The target is the biotin carboxyl carrier protein of acetyl-CoA carboxylase from Oscillospiraceae.

Target sequence: MSEFTVSEIKELIKAVQESKIAGLVYETQEFKLKIDGKKEKILQSAASAPMQQAPVVVAATAASQGDGGAEVSVSSSAQDASKLITSPIVGTYYNSPAPDQEPFVEVGQHVGKGDVVFIIESMKVMNEVPSEFSGTVAEILVQNGQAVEFGQPILRLE

Starting minibinder: QSEWEEVRRYARELEEDIEEQIRLFKRAIERREPGEAAERLVEFFERLLREMREEFDEIMREYEDPREARRRIQFTLILKNIKFYAESREFLQ

Modelled complex:
Amino acid sequence: MSEFTVSEIKELIKAVQESKIAGLVYETQEFKLKIDGKKEKILQSAASAPMQQAPVVVAATAASQGDGGAEVSVSSSAQDASKLITSPIVGTYYNSPAPDQEPFVEVGQHVGKGDVVFIIESMKVMNEVPSEFSGTVAEILVQNGQAVEFGQPILRLE
Amino acid sequence: QSEWEEVRRYARELEEDIEEQIRLFKRAIERREPGEAAERLVEFFERLLREMREEFDEIMREYEDPREARRRIQFTLILKNIKFYAESREFLQ
């Protein structure tokens, strides 16, 4: 009765996938709904997949995009000497999926692009926020349970 | 009855929360990146809020069971949250 129908759950899953968000958690006293978005880790692992000749061309292209030319020709990359992951919405920052679980990340930990690094709770929905960059967490700029604004820096990577 | 009163209060609280989020978002975006793109994003969020209000009203008119109406309101909220979050992320990228 108070649980979503199968049709509604399918619709939510489709919306998560089409919107390309990392995932969400919605929890009530009666049930917990967790929807993971597109599996970014699988795609990142598949980027090193055995399509070697295609990966050679793709890897060379990715290396060109990631390494030298992009940094020189793209001033925004140079201006991002420290990589900041910001809050995409107003809400409350949480460092873990539940109060009794370990944090998603700690200072000194390496994260890959697309890894979930924190949650911003808004409108009673816990929104998983993926890293926009690969790198090592240099600093966590907020405290667990802190209210945050749109665009507020949360993590600094290096 | 009191169950319907609770559903209406719940819907009102959700509308107020989103309205406040849009207000705070508007202030934050005006500090960061004022302009036509930011204005269009604010208009998109305001349209989401209007749509949500209309959908909540329809749910409360169409459903006879307040528990089912509350469930449908929760479903609608999550859908709007997904759209709100996705657009906010794209704007920041």
């Amino acid at each position: 009765m108070s649980e979503f129908t199968v049709s509604e759950i399918k619709e939510l899953i489709k919306a998560v996938q089409e919107s390309k968000i990392a995932g969400l958690v919605y929890e009530t006293q009666e049930f917990k709904l967790k929807i993971d978005g597109k599996k970014e880790k699988i795609l990142q692992s598949a980027a090193s997949a055995p399509m070697q000749q295609a990966p050679v061309v793709v890897a060379a292209t990715a290396a060109s995009q990631g390494d030298g030319g992009a940094e020189v020709s793209v001033s925004s990359s140079a201006q991002d000497a420290s990589k900041l992951i910001t809050s995409p919405i107003v809400g409350t920052y949480y460092n873990s999926p539940a109060p009794d679980q370990e944090p998603f990340v700690e200072v000194g930990q390496h994260v890959g692009k697309g890894d979930v690094v924190f949650i911003i709770e808004s409108m009673k929905v816990m929104n998983e926020v993926p890293s926009e960059f690969s790198g090592t967490v240099a600093e966590i700029l907020v405290q667990n349970g802190q209210a945050v604004e749109f665009g507020q820096p949360i993590l600094r990577l290096e | 009855q009191s169950e319907w009163e609770e559903v209406r209060r719940y819907a009102r609280e959700l509308e107020e929360d989103i309205e406040e989020q849009i207000r705070l978002f508007k202030r934050a975006i005006e500090r960061r990146e004022p302009g036509e793109a930011a204005e269009r994003l604010v208009e998109f969020f305001e349209r989401l809020l209007r749509e949500m209000r209309e959908e909540f009203d329809e749910i409360m008119r169409e459903y006879e069971d307040p528990r089912e109406a509350r469930r449908r309101i929760q479903f609608t909220l999550i859908l709007k949250n997904i759209k709100f979050y996705a657009e906010s992320r794209e704007f920041l990228q």

All structures here are predicted, and every judgment of binding is computed from their interfaces rather than measured.

## Candidate 1

The mutations are F75L/N81F, on the binder's third helix. F75 rests against target F4, E8, E11 and L12, and N81 against target V125. With both applied, binding is predicted to be reduced.

L75 loses target E11, while F81 spreads over target I89, S122, M123, V125 and N127. Binder Y10 also loses its hydrogen bond to target Y26. The new ring may unsettle neighboring contacts, though either mutation could be responsible.

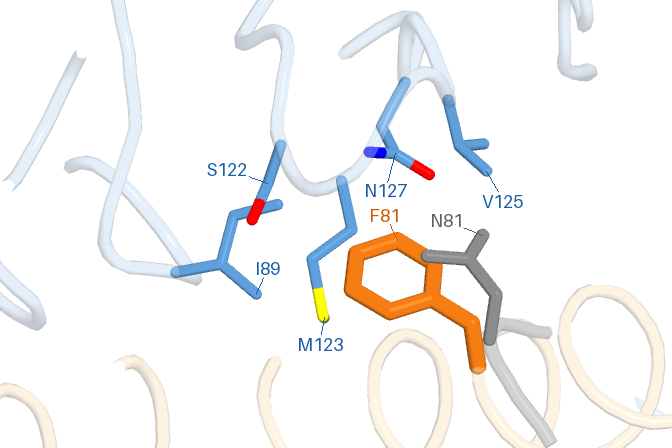
N81F near target I89, M123 and V125, with the old binder overlaid on the new pose, the old side chain gray, the new one orange and target residues blue. Each close-up shows one of several predicted models, with close polar atoms joined by dashes; some don't hold up in repeat predictions, and the text doesn't count them.

## Candidate 2

N81F/Y85I/F91V/L92M alters the same helix. N81 touches target V125, and Y85 meets target I21, P88 and N127 while hydrogen-bonding to the E128 backbone. F91 and L92 share target F150, with L92 also reaching P88 and G151. The set makes for a worse predicted binder.

F81 again spreads out, but I85 keeps only target N127, M92 keeps only F150, and V91 has no stable partner. The lost nonpolar packing probably contributes.

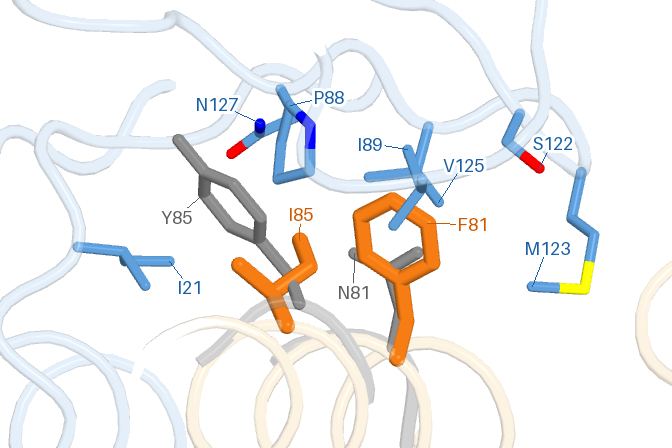
Y85I and N81F near target I21, P88, M123 and N127.

## Candidate 3

Next is F25V/I78W/R89K. F25, on the first helix, lies against target F150; I78 sits among target F4, L12, L24 and Y26; R89 hydrogen-bonds to the target K20 backbone. Predicted verdict: a large loss.

The complex cannot be modelled reliably, so contacts offer no explanation. One guess is that tryptophan overfills the site at 78.

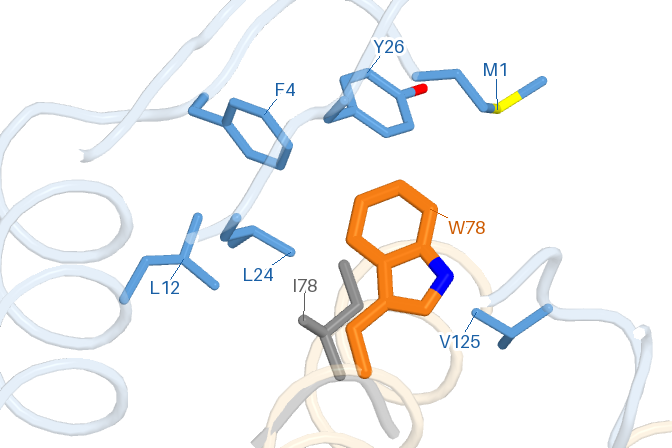
I78W with target F4, L12, L24 and Y26.

## Candidate 4

In F25W/R71K/N81Q/A86P, the outgoing F25, N81 and A86 touch target F150, V125 and S19, respectively. R71 lies along target S2, E3 and F4 and forms a salt bridge with E8. The variant's predicted affinity falls sharply.

Again, no trustworthy binding arrangement emerges. Proline is a natural suspect because it lacks the backbone NH that a helix needs, but its effect is not isolated.

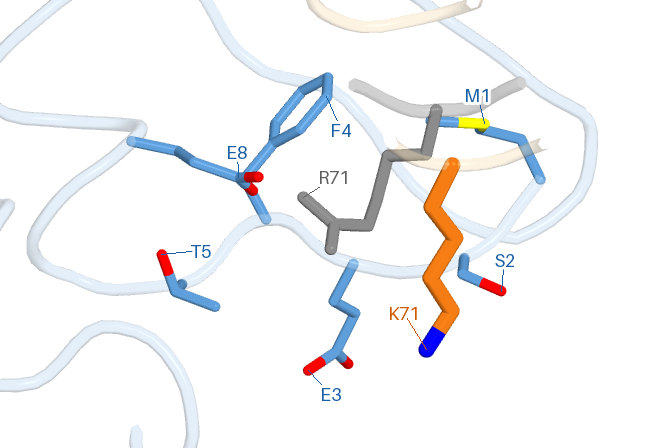
R71K with target S2, E3, F4 and E8.

## Candidate 5

F75H/I82N replaces two hydrophobic residues. F75 contacts target F4, E8, E11 and L12, and I82 nestles among target A15, V16, I21 and L24. The predicted effect is weaker binding.

H75 keeps its neighbors and adds hydrogen bonds to target E11 and the E8 backbone. N82 bonds to target S19 but leaves V16, I21 and L24. Polar groups must shed water to make such bonds, so the gain may not repay the lost hydrophobic burial.

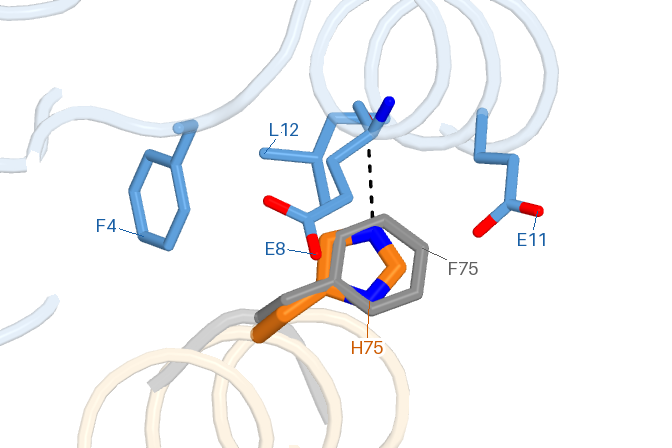
F75H with target F4, E8, E11 and L12.

## Candidate 6

The mutations are L77A/Y85F/F91L. L77 only grazes target M123, Y85 sits by target I21, P88 and N127 and bonds to the E128 backbone, and F91 touches target F150. With these applied, binding is expected to be about maintained, and the starting design stays the incumbent.

A77 and L91 keep their predecessors' contacts. F85 gives up the hydrogen bond but adds target I89 and V129, suggesting that the ring matters more than its hydroxyl.

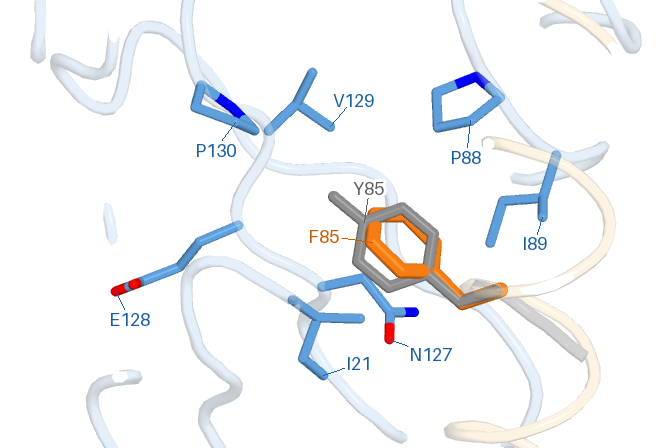
Y85F with target I21, P88, I89, N127 and V129.

## Candidate 7

F25V/R72S shortens two side chains: F25, which leans on target F150, and R72, which pairs with target E8. This makes for a worse predicted binder.

V25 still reaches target F150, now joined by binder L41, whereas S72 finds no lasting partner. Losing a positive charge beside the target's acidic helix is a plausible cost.

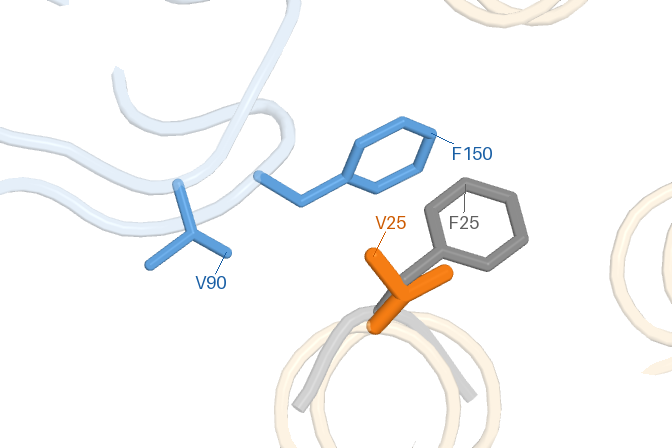
F25V with target V90 and F150.

## Candidate 8

In Q21N/F84M, the outgoing Q21, on the first helix, hydrogen-bonds to target S122, and F84, on the third, contacts target I89. Predicted verdict: a gain, so this becomes the incumbent.

N21 keeps the bond to target S122, packs against V90 and bonds to its backbone. M84 moves to target M123, and binder Y85 picks up I89. The shorter amide seems well placed to serve both partners, although the credit belongs to the pair.

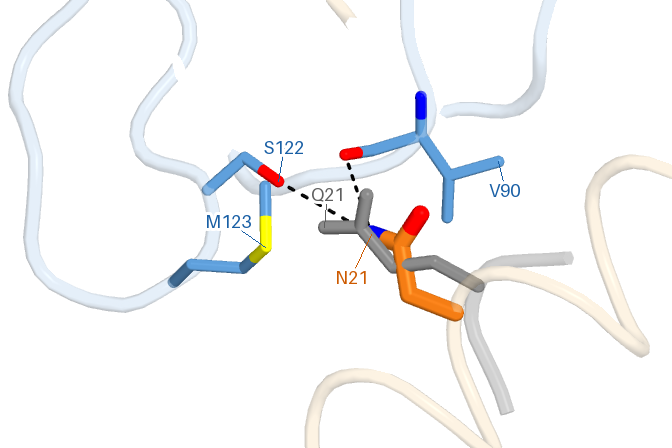
Q21N with target V90, S122 and M123.

## Candidate 9

I18F/E54R/A86G/R89Q spans all three helices. I18 touches target M123, E54 has no regular partner, A86 meets target S19, and R89 now only skims target P88 and P130. The variant's predicted affinity increases, and it takes over as the incumbent.

F18 stays on target M123, though binder M84 leaves it. R54 remains unengaged, and G86 just brushes target S19 and I21. Q89 restores the hydrogen bond to the target K20 backbone, and binder Y85 now packs against target E128. A closer fit at this end of the helix may explain the gain.

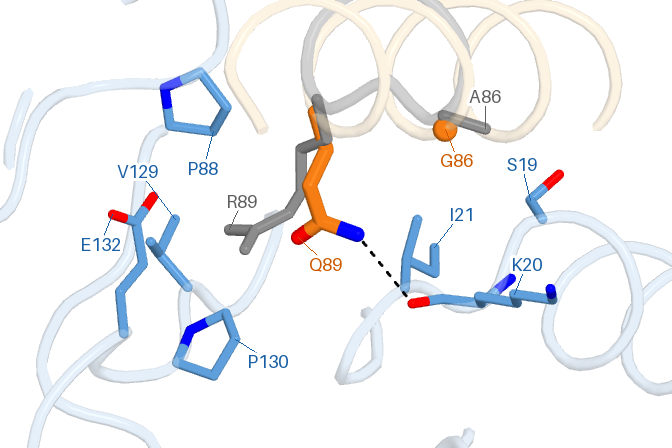
R89Q and A86G with target S19, K20, I21, P88 and P130.

## Candidate 10

Next comes D17L/R71Q/I78Q/F91L. D17 grazes target M123, R71 contacts target E3 and F4 and pairs with E8, I78 lies among target F4, L12 and Y26, and F91 meets target F150. The expected effect is much weaker binding.

L17 remains peripheral, and L91 keeps its contact. Q71 bonds to the target E3 backbone but loses F4 and the salt bridge. Q78 leaves target F4 and L12, touching Y26 and V125. Removing a charge pair while putting an amide on a hydrophobic patch probably accounts for the drop.

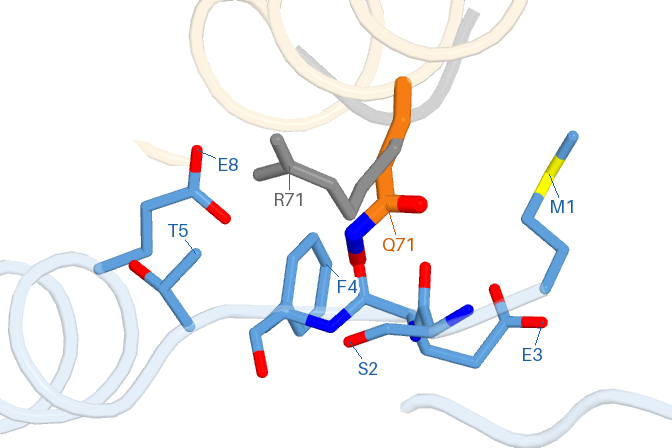
R71Q with target E3, F4 and E8.

## Candidate 11

Q74E/I78L changes neighbors one helical turn apart. Q74 touches target F4 and hydrogen-bonds to Y26, while I78 contacts both of these and L12. With the pair applied, modelled binding is reduced.

E74 keeps the hydrogen bond, and L78 retains its partners and adds target V125. These contacts do not explain the loss; leucine's different branching or the new charge could matter.

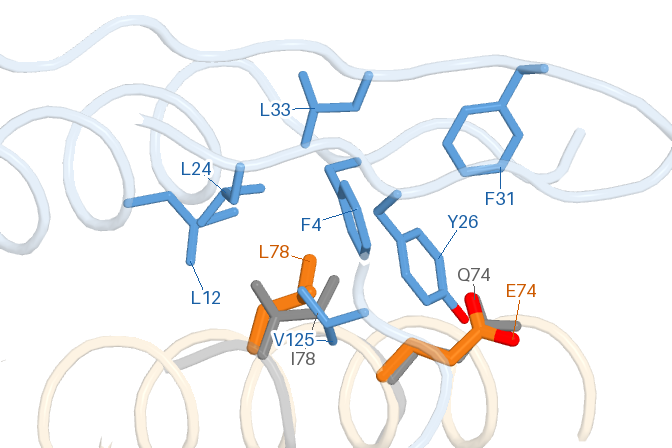
I78L and Q74E with target F4, L12, Y26 and V125.

## Candidate 12

With D17E/I78M, the outgoing D17 is at the fringe of target M123, and I78 lies on target F4, L12 and Y26. The pair makes for an essentially unchanged predicted binder, and the incumbent stays.

E17 reaches target M123 more fully and M78 keeps the same partners, although binder N21 and Q74 lose hydrogen bonds to target V90 and Y26, respectively. Flexible, nonpolar methionine seems able to adapt to this site.

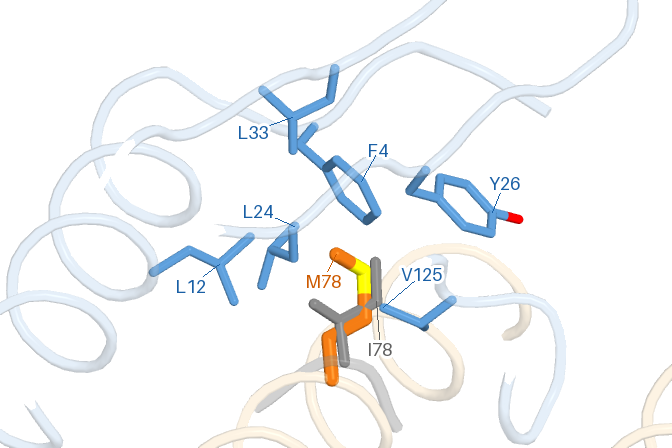
I78M with target F4, L12, L24 and Y26.

## Candidate 13

The mutations are F18V/Q74F. F18 rests on target M123, and Q74 touches target F4 and bonds to Y26. Predicted verdict: a loss.

V18 still meets target M123, and binder D17 gains a salt bridge to target K124. F74 lies against target F4 and Y26 without the hydrogen bond, and binder I78 loses Y26. The new ring may crowd its neighbor, or valine may cover the methionine less well.

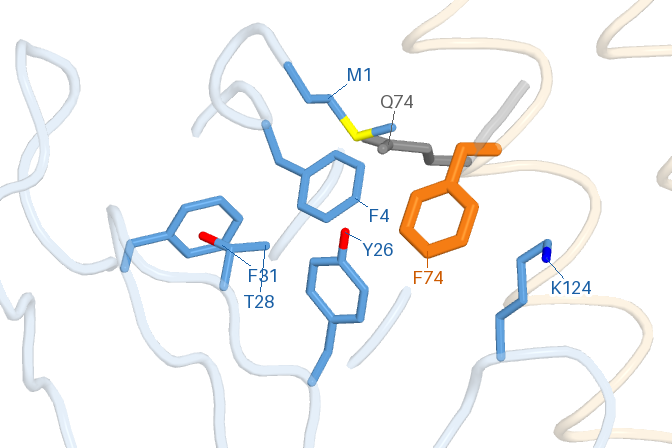
Q74F with target F4, Y26 and F31.

## Candidate 14

In Y10F/Q74G/F75T, the outgoing Y10 now only brushes target Y26, Q74 engages target F4 and Y26, and F75 covers target F4, E8, E11 and L12. The variant's predicted affinity is roughly maintained, and the incumbent is kept.

F10 and G74 make no stable contacts, and T75 keeps only target E8. However, binder R72 forms a salt bridge with target E11, which binder L79 also reaches. These gains may compensate, and neither Q74 nor F75 appears indispensable.

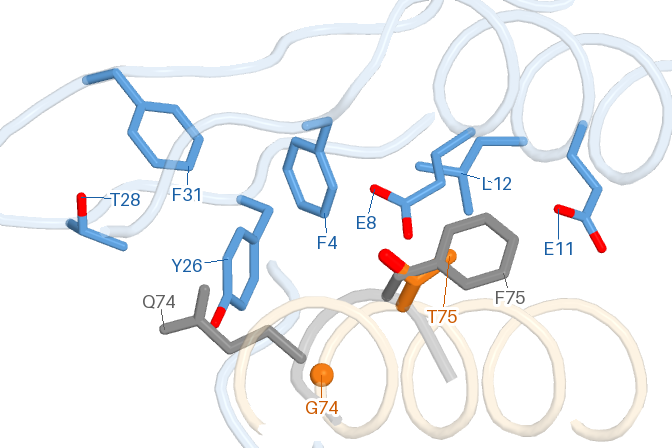
F75T and Q74G with target F4, E8, E11, L12 and Y26.

## Candidate 15

The mutations are F25T/Q74E/S88G. F25 contacts target F150, Q74 touches target F4 and bonds to Y26, and S88 skims target P88, I89 and F150. The predicted effect is stronger binding, making this the incumbent.

T25 stays on target F150, E74 packs against F4 and Y26 without the hydrogen bond, and G88 makes only glancing contact. Binder L41, M84 and L92 gain target F150, I89 and G151, respectively, while Y85 loses I89 and L92 loses P88. Smaller side chains may let the binder settle differently around target F150. Q74E also appeared in a predicted loss, so its own contribution is unclear.

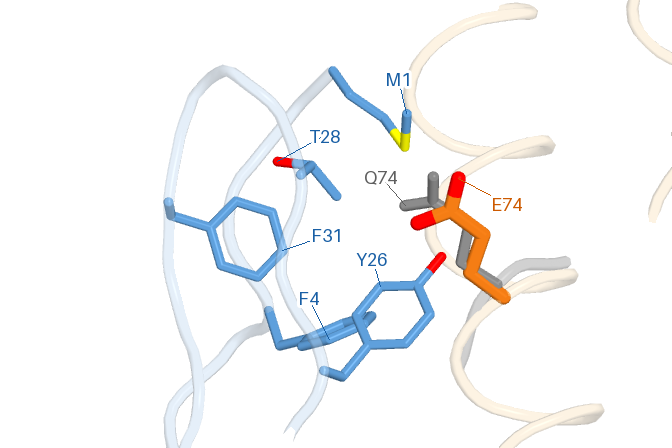
Q74E with target F4, Y26 and F31.

## What the predictions favor

The best design overall carries the mutations of candidates 8, 9 and 15. It has a confidently modelled interface and is predicted to bind far better than the starting design.

Final sequence: QSEWEEVRRYARELEEDFEENIRLTKRAIERREPGEAAERLVEFFERLLREMRREFDEIMREYEDPREARRRIEFTLILKNIKMYGEGQEFLQ

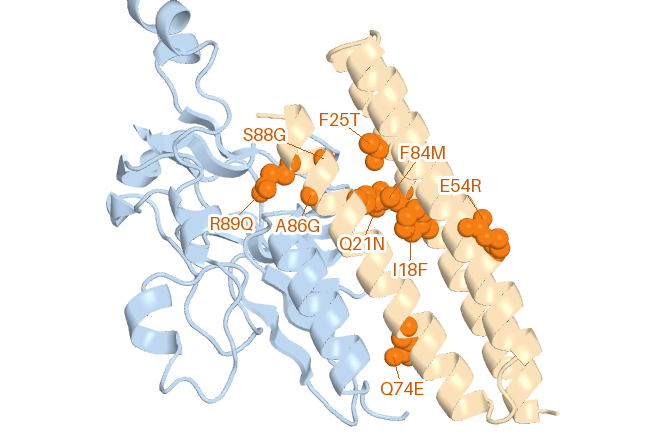
The final complex, with the target pale blue, the binder pale orange and side chains that differ from the start as orange spheres.

Because mutations came in groups, each preference is an inference. The predictions favor a hydrophobic face on the binder's third helix: isoleucine or methionine at 78 against target F4, L12 and Y26, isoleucine at 82 against target A15, V16, I21 and L24, and an aromatic ring at 85 by target I21 and P88. Arginines at binder 71 and 72 complement target E8, while N21 and Q89 supply amides for the backbone of target V90 and K20.

Binder F18 suits target M123. Target F150 takes mostly nonpolar packing from binder I29, L41, F91 and L92, with threonine at 25 and glycine at 88 nearby. Binder positions 74 and 75 can accept small residues in some settings.

The predictions argue against polar side chains at binder 78 or 82, bulky rings at 78 or 81, proline at 86, and giving up the arginines at 71 and 72.